# Shaping a minibinder for a Rhizobium helix-turn-helix protein

A single tryptophan sits in the binding site on this helix-turn-helix protein from an unclassified Rhizobium, among mostly helical residues that mix greasy and polar side chains. All structures and binding outcomes here are computational predictions, and none comes from an assay.

Target sequence, possibly one domain of the protein: MNQENGQDKSRRRTGLSSWQVRRITEYVDERLEGPVRVDDLAAAAKLSPGHFRRAFSVSFGMSPYAFVMQQRIERAQILLLTSEHEMGDIAFACGLSDHAHFSRLFRRFVGTTPSQWRHELGAQGASQDGMRKADLPPTQDQPLQ

Starting binder, 63 residues: MKISEKAAEALFKILKKKIKRRMKLGNSPEDRQEYLFSVFKLLSGIFSPEQAEKLIKKFLKEQ

The two are predicted to dock like this:
């Protein structure tokens, strides 16, 4: 028995191919507002879930769950700075329908609450003046993608 | 007047991290070109022309 494991180690060190990475990143970007299941990502890469998790970790340096959450928080940061949407709307737009869960995840990834983060980064523009809200350009509907 | 310089820099850091990860993961010239174009299109829709030019120059210099 060649139980060994050289092939096993070789398989564990193999990451995702370029087309698999493209499919996964596109799948996540297109569906971030709704459920993103690891099994669906694995299917998009044409891999079993176990194999997918290992290959994903090699290529991305993190779990699929952590990657999706990171993408959601990054989109939330963009929305917080480029729009006046309230926290519930931003959470929903990022696939995080539980506001408390959104705040906890945001604090874990960013280090402060979403509202505090927006306030601190927007202070120069938010309190100046004169600017009418009706003059905001439509570019606010352009999500990062 | 839409966003502060501080907020613009934070957005640039977020976008730069996303671009770097995508570039590391993708190796097709067409994939890289398509992604970079998407980011530049987004930048022109969010930032003033002056902010966008400054951020793009900074991004290219740090490559």
């Amino acid at each position: 028995m060649n139980q060994e494991n050289g092939q096993d180690k070789s398989r564990r060190r193999t990451g995702l191919s370029s087309w698999q990475v493209r499919r996964i990143t596109e799948y996540v970007d297109e569906r971030l507002e709704g459920p993103v299941r690891v099994d669906d990502l694995a299917a998009a890469a044409k891999l079993s879930p176990g194999h997918f998790r290992r290959a994903f970790s090699v290529s991305f340096g993190m779990s699929p769950y952590a990657f999706v959450m990171q993408q959601r928080i990054e989109r939330a940061q963009i929305l917080l700075l480029t729009s006046e949407h309230e926290m519930g709307d931003i959470a929903f737009a990022c696939g995080l329908s539980d506001h408390a869960h959104f705040s906890r995840l945001f604090r874990r990834f960013v280090g402060t609450t979403p509202s505090q983060w927006r306030h601190e980064l927007g202070a120069q523009g938010a309190s100046q003046d004169g600017m009418r809200k009706a003059d905001l350009p439509p570019t606010q509907d352009q999500p990062l993608q | 007047m839409k966003i502060s310089e501080k907020a613009a820099e934070a957005l640039f850091k977020i976008l730069k991290k996303k671009i770097k990860r995508r570039m590391k993961l993708g190796n097709s010239p067409e994939d890289r070109q398509e992604y970079l174009f998407s980011v530049f299109k987004l930048l022109s829709g969010i930032f003033s022309p002056e902010q966008a030019e400054k951020l793009i120059k900074k991004f290219l210099k740090e490559q």

At the start, the binder's first helix lays Ala7, Leu11 and Ile14 against target Leu81, Ile78 and Trp117, respectively, while binder Lys18 pairs with target Glu74. Each step makes substitutions in the parent, the best design so far, and is compared with it.

## p.Ile3Phe

Does p.Ile3Phe gain or lose affinity for the target?

It gains predicted affinity and becomes the parent. In the binder's opening loop, Ile3 only grazes target Leu81, whereas Phe3 rests on target Thr82, plausibly because the ring reaches farther. The binder also shifts, gaining a salt bridge from its Lys17 to target Glu74 and losing one from its Asp31 to target Arg22, so the benefit may not be purely local.

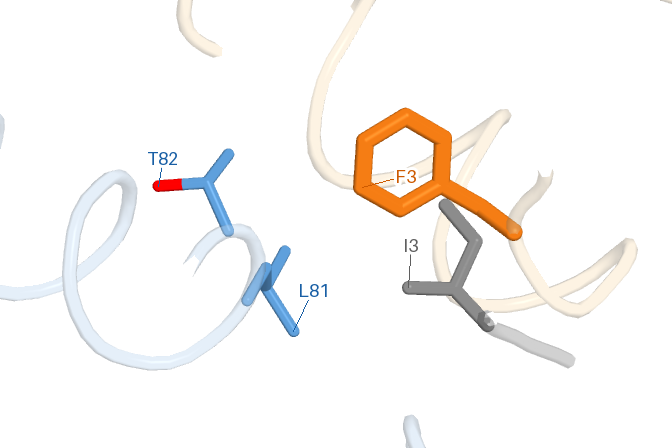
p.Ile3Phe beside target Leu81 and Thr82, with the old side chain gray, the new one orange and target residues blue. The close-ups each come from a single predicted structure, whose polar contacts are dashed; the text goes by what most predictions agree on, which may be fewer bonds.

## p.Ser4Val

Suppose p.Ser4Val is introduced: what happens to binding?

Predicted binding falls sharply, and the parent stays. Ser4, in the same loop, hydrogen-bonds to the backbone of target Leu121. The variant has no reliable pose to inspect, but valine lacks a hydroxyl, so the loss of a polar anchor is a likely cause.

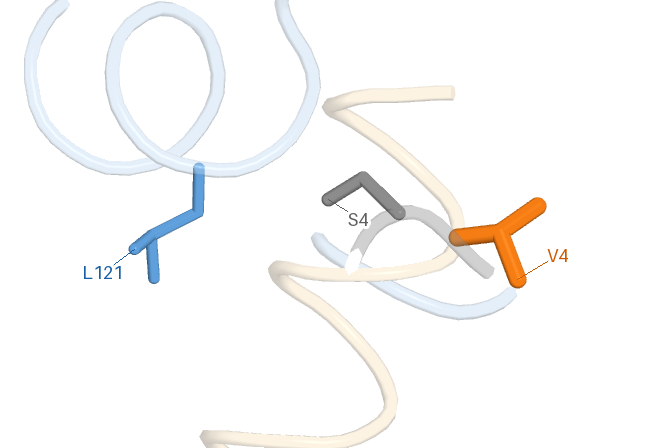
p.Ser4Val laid onto the parent's pose, beside target Leu121.

## p.Lys18Gly + p.Glu34Tyr

With p.Lys18Gly + p.Glu34Tyr, would the binder hold the target more firmly?

No, less firmly in the model, so both are dropped. In the first helix, Lys18 hydrogen-bonds to target Gln71 and salt-bridges to Glu74; glycine merely brushes Glu74. In the second helix, Tyr34 replaces a salt bridge to target Arg22 with packing there and a hydrogen bond to target Glu26. The pose shifts, and giving up these charge pairs may be the cost, though neither substitution is isolated.

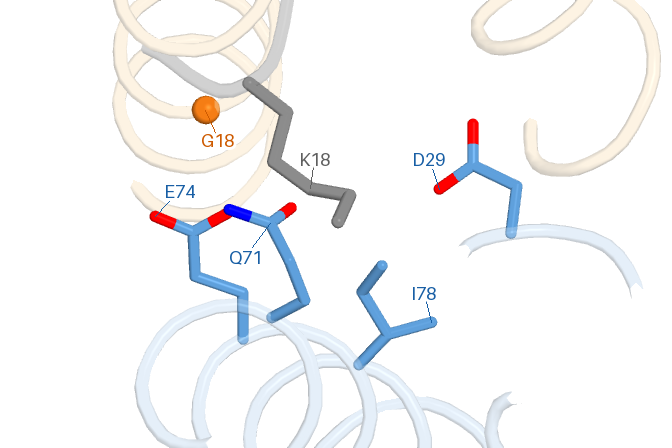
p.Lys18Gly with target Asp29, Gln71, Glu74 and Ile78.

## p.Ile14Leu + p.Arg22Leu

Is p.Ile14Leu + p.Arg22Leu a stronger binder than the parent, or a weaker one?

It is predicted to be much weaker and is set aside. Ile14, midway along the first helix, touches target Glu74, Gln77, Ile78 and Trp117; leucine, branching farther from the backbone, keeps only Gln77. At binder position 22, leucine loses arginine's salt bridge to target Asp29 and most of its contact with target Thr25. Shape, charge or both could be responsible.

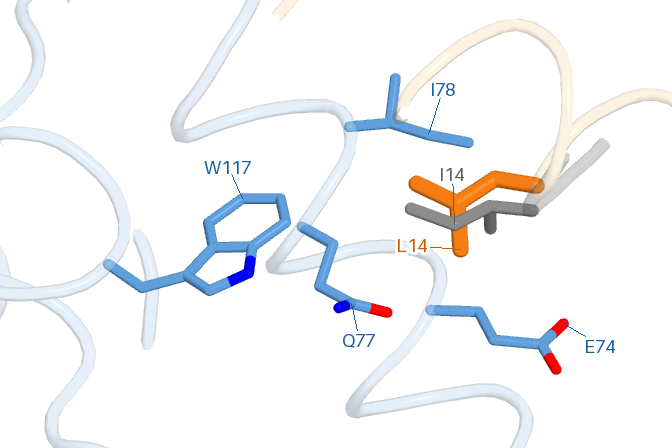
p.Ile14Leu with target Glu74, Gln77, Ile78 and Trp117.

## p.Lys6Tyr

Is affinity gained or lost with p.Lys6Tyr?

Computed affinity is lost, and Lys6 stays. This first-helix lysine lies against target Leu121, while tyrosine only skims Leu121 and Arg132. A flexible chain may settle on this surface more easily than a rigid ring. Farther away, binder Arg22 and Lys24 lose their contacts with target Thr25 and Val21.

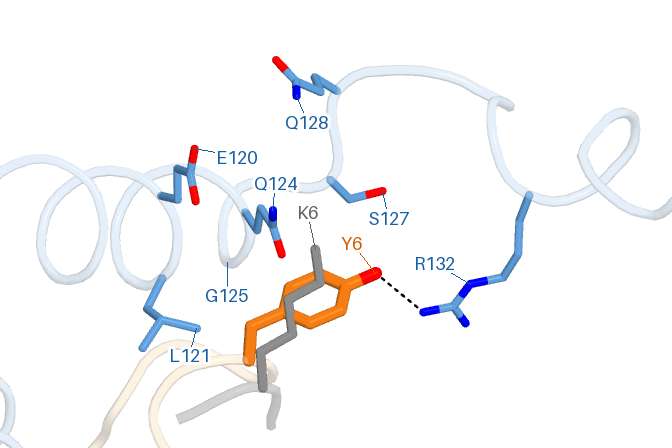
p.Lys6Tyr with nearby target residues, including Glu120, Leu121, Gln124 and Arg132.

## p.Leu15Tyr + p.Arg21Gln

What happens to binding when p.Leu15Tyr + p.Arg21Gln goes in?

Modelled binding increases, and both carry forward. Within the first helix, Tyr15 covers target Ile78 as leucine did. Gln21 exchanges arginine's packing on target Phe60 and Phe67 for hydrogen bonds to target Gln70 and Gln71, natural partners for an amide. Binder Ala7 also gains contact with target Leu81. The improvement belongs to the pair.

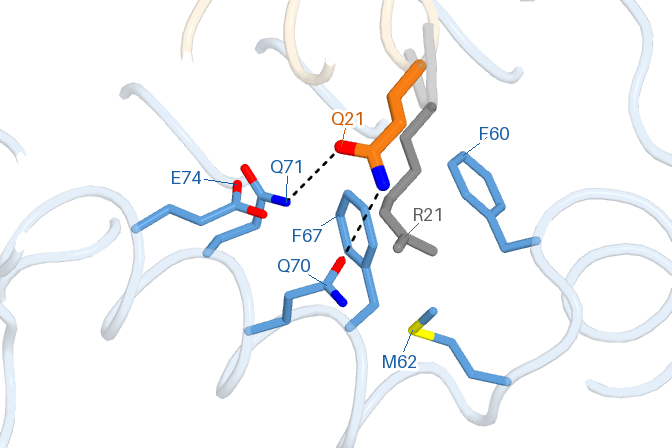
p.Arg21Gln with target Phe60, Met62, Phe67, Gln70, Gln71 and Glu74.

## p.Lys17Asp + p.Arg22Ala

Would p.Lys17Asp + p.Arg22Ala give a firmer hold?

No, the predicted hold is far looser, and the parent is kept. Binder Lys17 salt-bridges to target Glu74, and binder Arg22 leans on the target's Arg22 and Thr25. Neither replacement keeps a stable contact, and the binder moves. Aspartate may be repelled by Glu74, while alanine is probably too short to reach across.

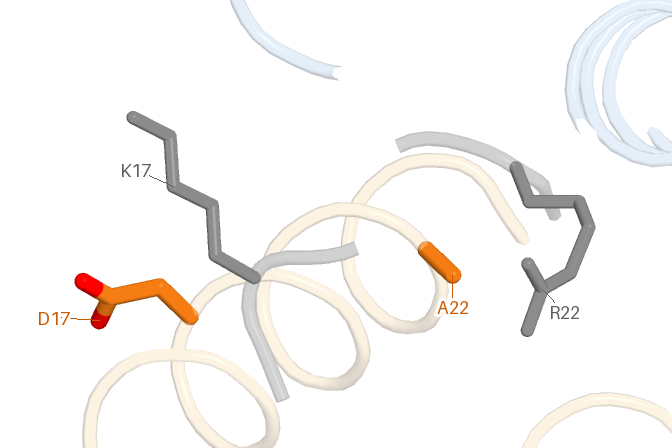
p.Lys17Asp + p.Arg22Ala, with the old binder laid onto the new pose and no target residue near enough to draw.

## p.Leu11Lys + p.Ile14Ala

Which describes p.Leu11Lys + p.Ile14Ala better, stronger or weaker?

Far weaker, by prediction, so neither is retained. Binder Leu11 nestles against target Ile78, Leu81 and Thr82, and Ile14 meets target Glu74, Gln77 and Ile78. No dependable pose emerges for the variant. Putting a charge on a greasy patch while shrinking the neighboring side chain probably undermines the center of the interface.

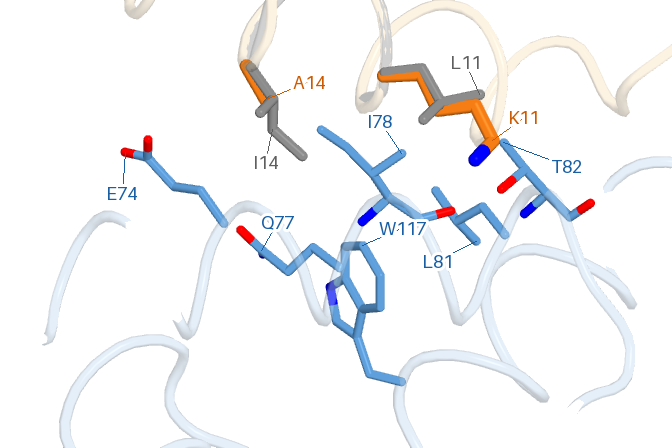
p.Leu11Lys + p.Ile14Ala laid onto the parent's pose, with target Glu74, Gln77, Ile78, Leu81, Thr82 and Trp117.

## p.Phe3Val

Does the binder gain or lose affinity with p.Phe3Val?

It loses a great deal of predicted affinity, and Phe3 remains. Valine gives up the ring's contact with target Thr82 and scarcely reaches Leu81. As the pose shifts, binder Lys17 loses its salt bridge to target Glu74 and Lys18 leaves target Ile78. In this parent, that wider rearrangement may contribute to the cost.

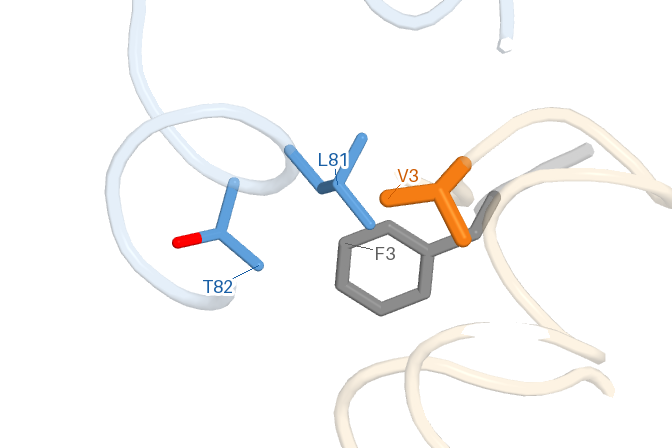
p.Phe3Val beside target Leu81 and Thr82.

## p.Lys2His + p.Gly26Asn

If p.Lys2His + p.Gly26Asn is introduced, how does binding respond?

Predicted binding increases, making this the parent. Binder position 2 has no lasting contact before or after. In the loop following the first helix, Asn26 hydrogen-bonds to the backbone of target Leu16 and rests on Ser18, where glycine had no steady contact. That is the more visible explanation, though it is not tested alone. The shifted pose also brings binder Leu25 onto target Phe60 and breaks binder Lys17's bridge to target Glu74.

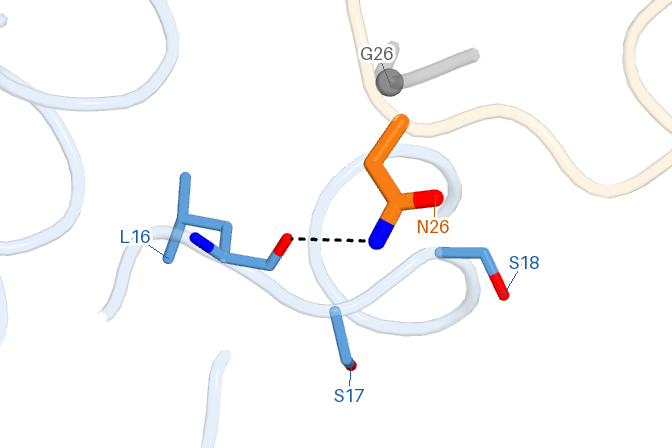
p.Gly26Asn with target Leu16, Ser17 and Ser18, the old binder laid onto the new pose.

## p.Lys18Gln

Would the binder grip more firmly if it carried p.Lys18Gln?

No, the computed grip weakens, and lysine stays. Glutamine turns the salt bridge with target Glu74 into a neutral hydrogen bond. Binder Lys17 picks up a bridge to Glu74, but in the shifted pose binder Asn26 leaves target Leu16 and Ser18. Together with the glycine variant, this suggests that position 18 benefits from a positive charge.

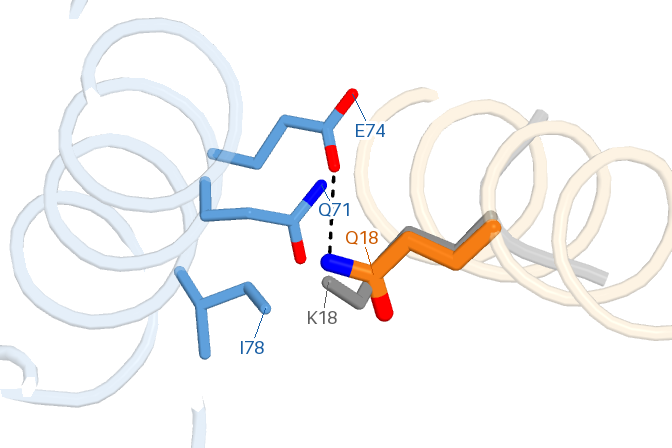
p.Lys18Gln with target Gln71, Glu74 and Ile78.

## p.Ile14Val + p.Glu50Lys

Does p.Ile14Val + p.Glu50Lys make a stronger binder or a weaker one?

A much weaker one in the model, and it is discarded. Val14 touches target Gln77 and Ile78 just as isoleucine does, and position 50, in the binder's third helix, has no steady contact either way. These local contacts do not explain the drop. The pose does shift, costing binder Leu25 its contact with target Val21 and Asn26 its bond to target Leu16.

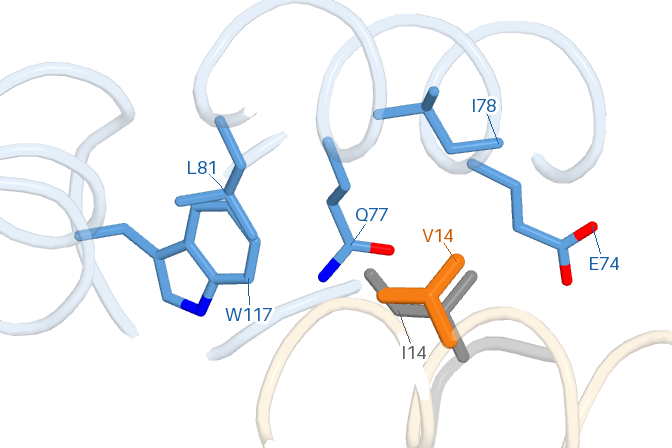
p.Ile14Val with target Glu74, Gln77, Ile78, Leu81 and Trp117.

## p.Ile14Asn + p.Gln51Trp

Does affinity rise or fall with p.Ile14Asn + p.Gln51Trp?

Predicted affinity falls steeply, leaving the parent in place. The variant yields no trustworthy pose. Asparagine puts a polar amide where isoleucine packs against target Gln77 and Ile78, probably a poor match. Binder Gln51, in the third helix, makes no steady target contact, but an effect of tryptophan there cannot be excluded.

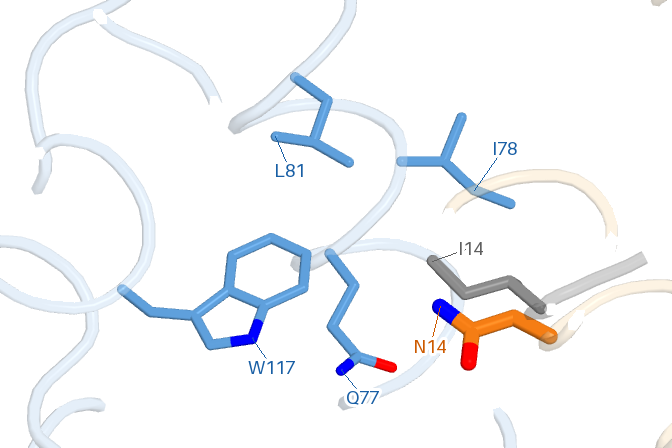
p.Ile14Asn laid onto the parent's pose, with target Gln77, Ile78, Leu81 and Trp117.

## p.Ile14Met + p.Lys17Gln

What becomes of binding with p.Ile14Met + p.Lys17Gln?

Modelled binding decreases greatly, so the parent stands. Met14 reaches target Glu74 and Gln77 but leaves Ile78, and Gln17 loses lysine's faint contact with target Gln70 and Glu74. Binder Leu11 slips off target Thr82 as the pose changes. Being hydrophobic may not be enough at position 14, where isoleucine's particular shape could matter.

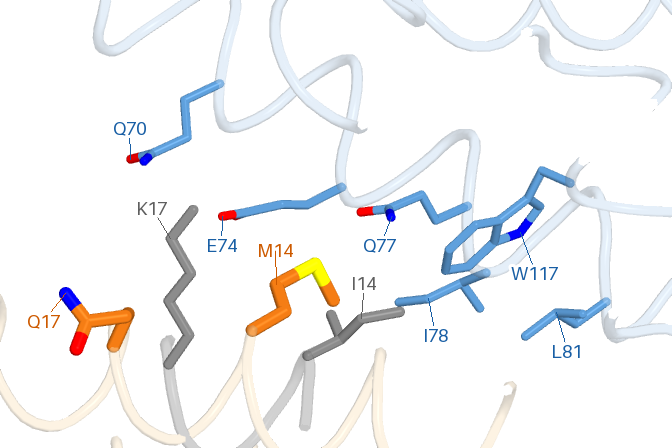
p.Ile14Met + p.Lys17Gln with target Gln70, Glu74, Gln77, Ile78, Leu81 and Trp117.

## p.Gln21Arg

Would p.Gln21Arg hold the target more firmly?

No, about as firmly as before by prediction, and Gln21 is kept. Arginine preserves the hydrogen bond to target Gln70 and adds a salt bridge to Glu74, with a shift in pose. An extra charge pair thus need not help, and glutamine shows no clear advantage of its own in this parent.

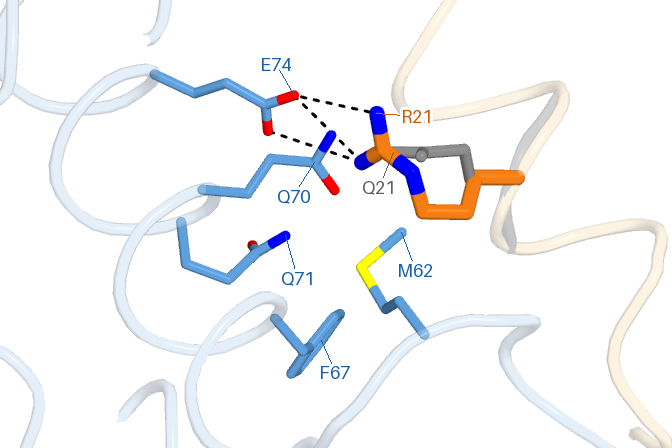
p.Gln21Arg with target Met62, Phe67, Gln70, Gln71 and Glu74.

## p.Phe3Val + p.Gln51Glu

Is p.Phe3Val + p.Gln51Glu stronger or weaker than the parent?

Neither; it is predicted to bind about equally, and the parent stays. Val3 again trades packing on target Thr82 for a glancing touch on Leu81, and the pose moves. Binder position 51 has no steady contact as either residue. The contacts do not explain why valine is tolerated now; the changed parent or Glu51 may compensate.

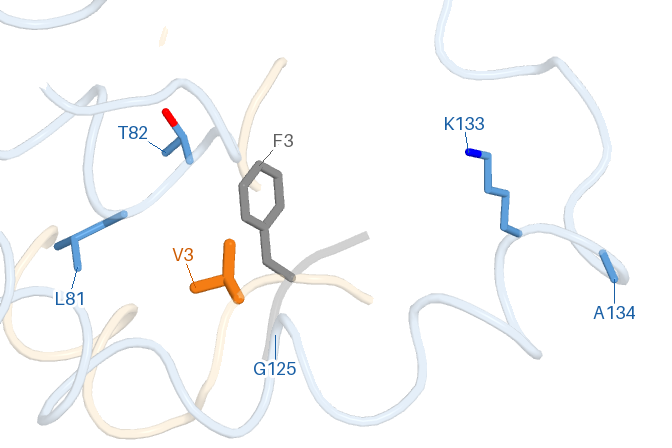
p.Phe3Val with target Leu81, Thr82, Gly125, Lys133 and Ala134.

## The resulting binder

The best design overall carries p.Lys2His + p.Ile3Phe + p.Leu15Tyr + p.Arg21Gln + p.Gly26Asn. It is predicted to bind far better than the starting design, with a confidently modelled interface.

Its sequence: MHFSEKAAEALFKIYKKKIKQRMKLNNSPEDRQEYLFSVFKLLSGIFSPEQAEKLIKKFLKEQ

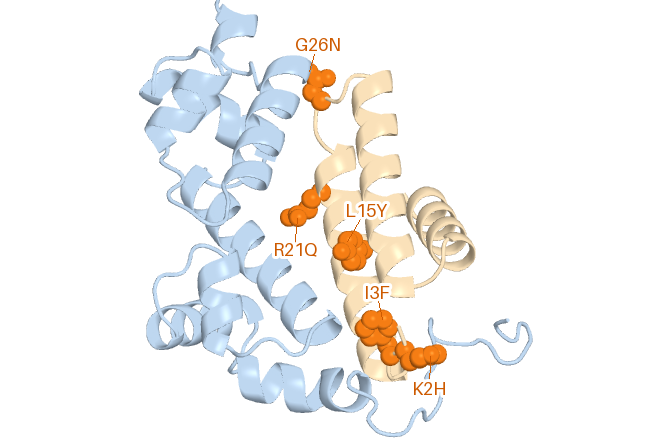
The whole final complex, with the target pale blue, the binder pale orange and side chains that differ from the start as orange spheres.

## What does this target want from a binder?

The predictions favor a hydrophobic helix face over target Ile78, Leu81 and Thr82, supplied by binder Leu11, Ile14 and Tyr15. Every variant replacing Ile14 fares far worse, although each includes a second substitution. Phenylalanine at binder position 3 extends the packing to target Thr82, with a benefit that depends on context.

Around this center, they favor a small hydrogen-bonding side chain at binder position 4 for the backbone of target Leu121, and a positive charge at 18 for target Glu74. Either glutamine or arginine at 21 serves target Gln70. At the far end, binder Leu25 covers target Val21 and Phe60, Asn26 bonds to the backbone of target Leu16, and Asp31 pairs with target Arg22.

The predictions argue against valine at binder position 4, tyrosine at 6 and a neutral residue at 18. With less certainty, because the substitutions come in pairs, they also discourage a charge at 11, an acid at 17, and replacing Ile14 or the binder's Arg22.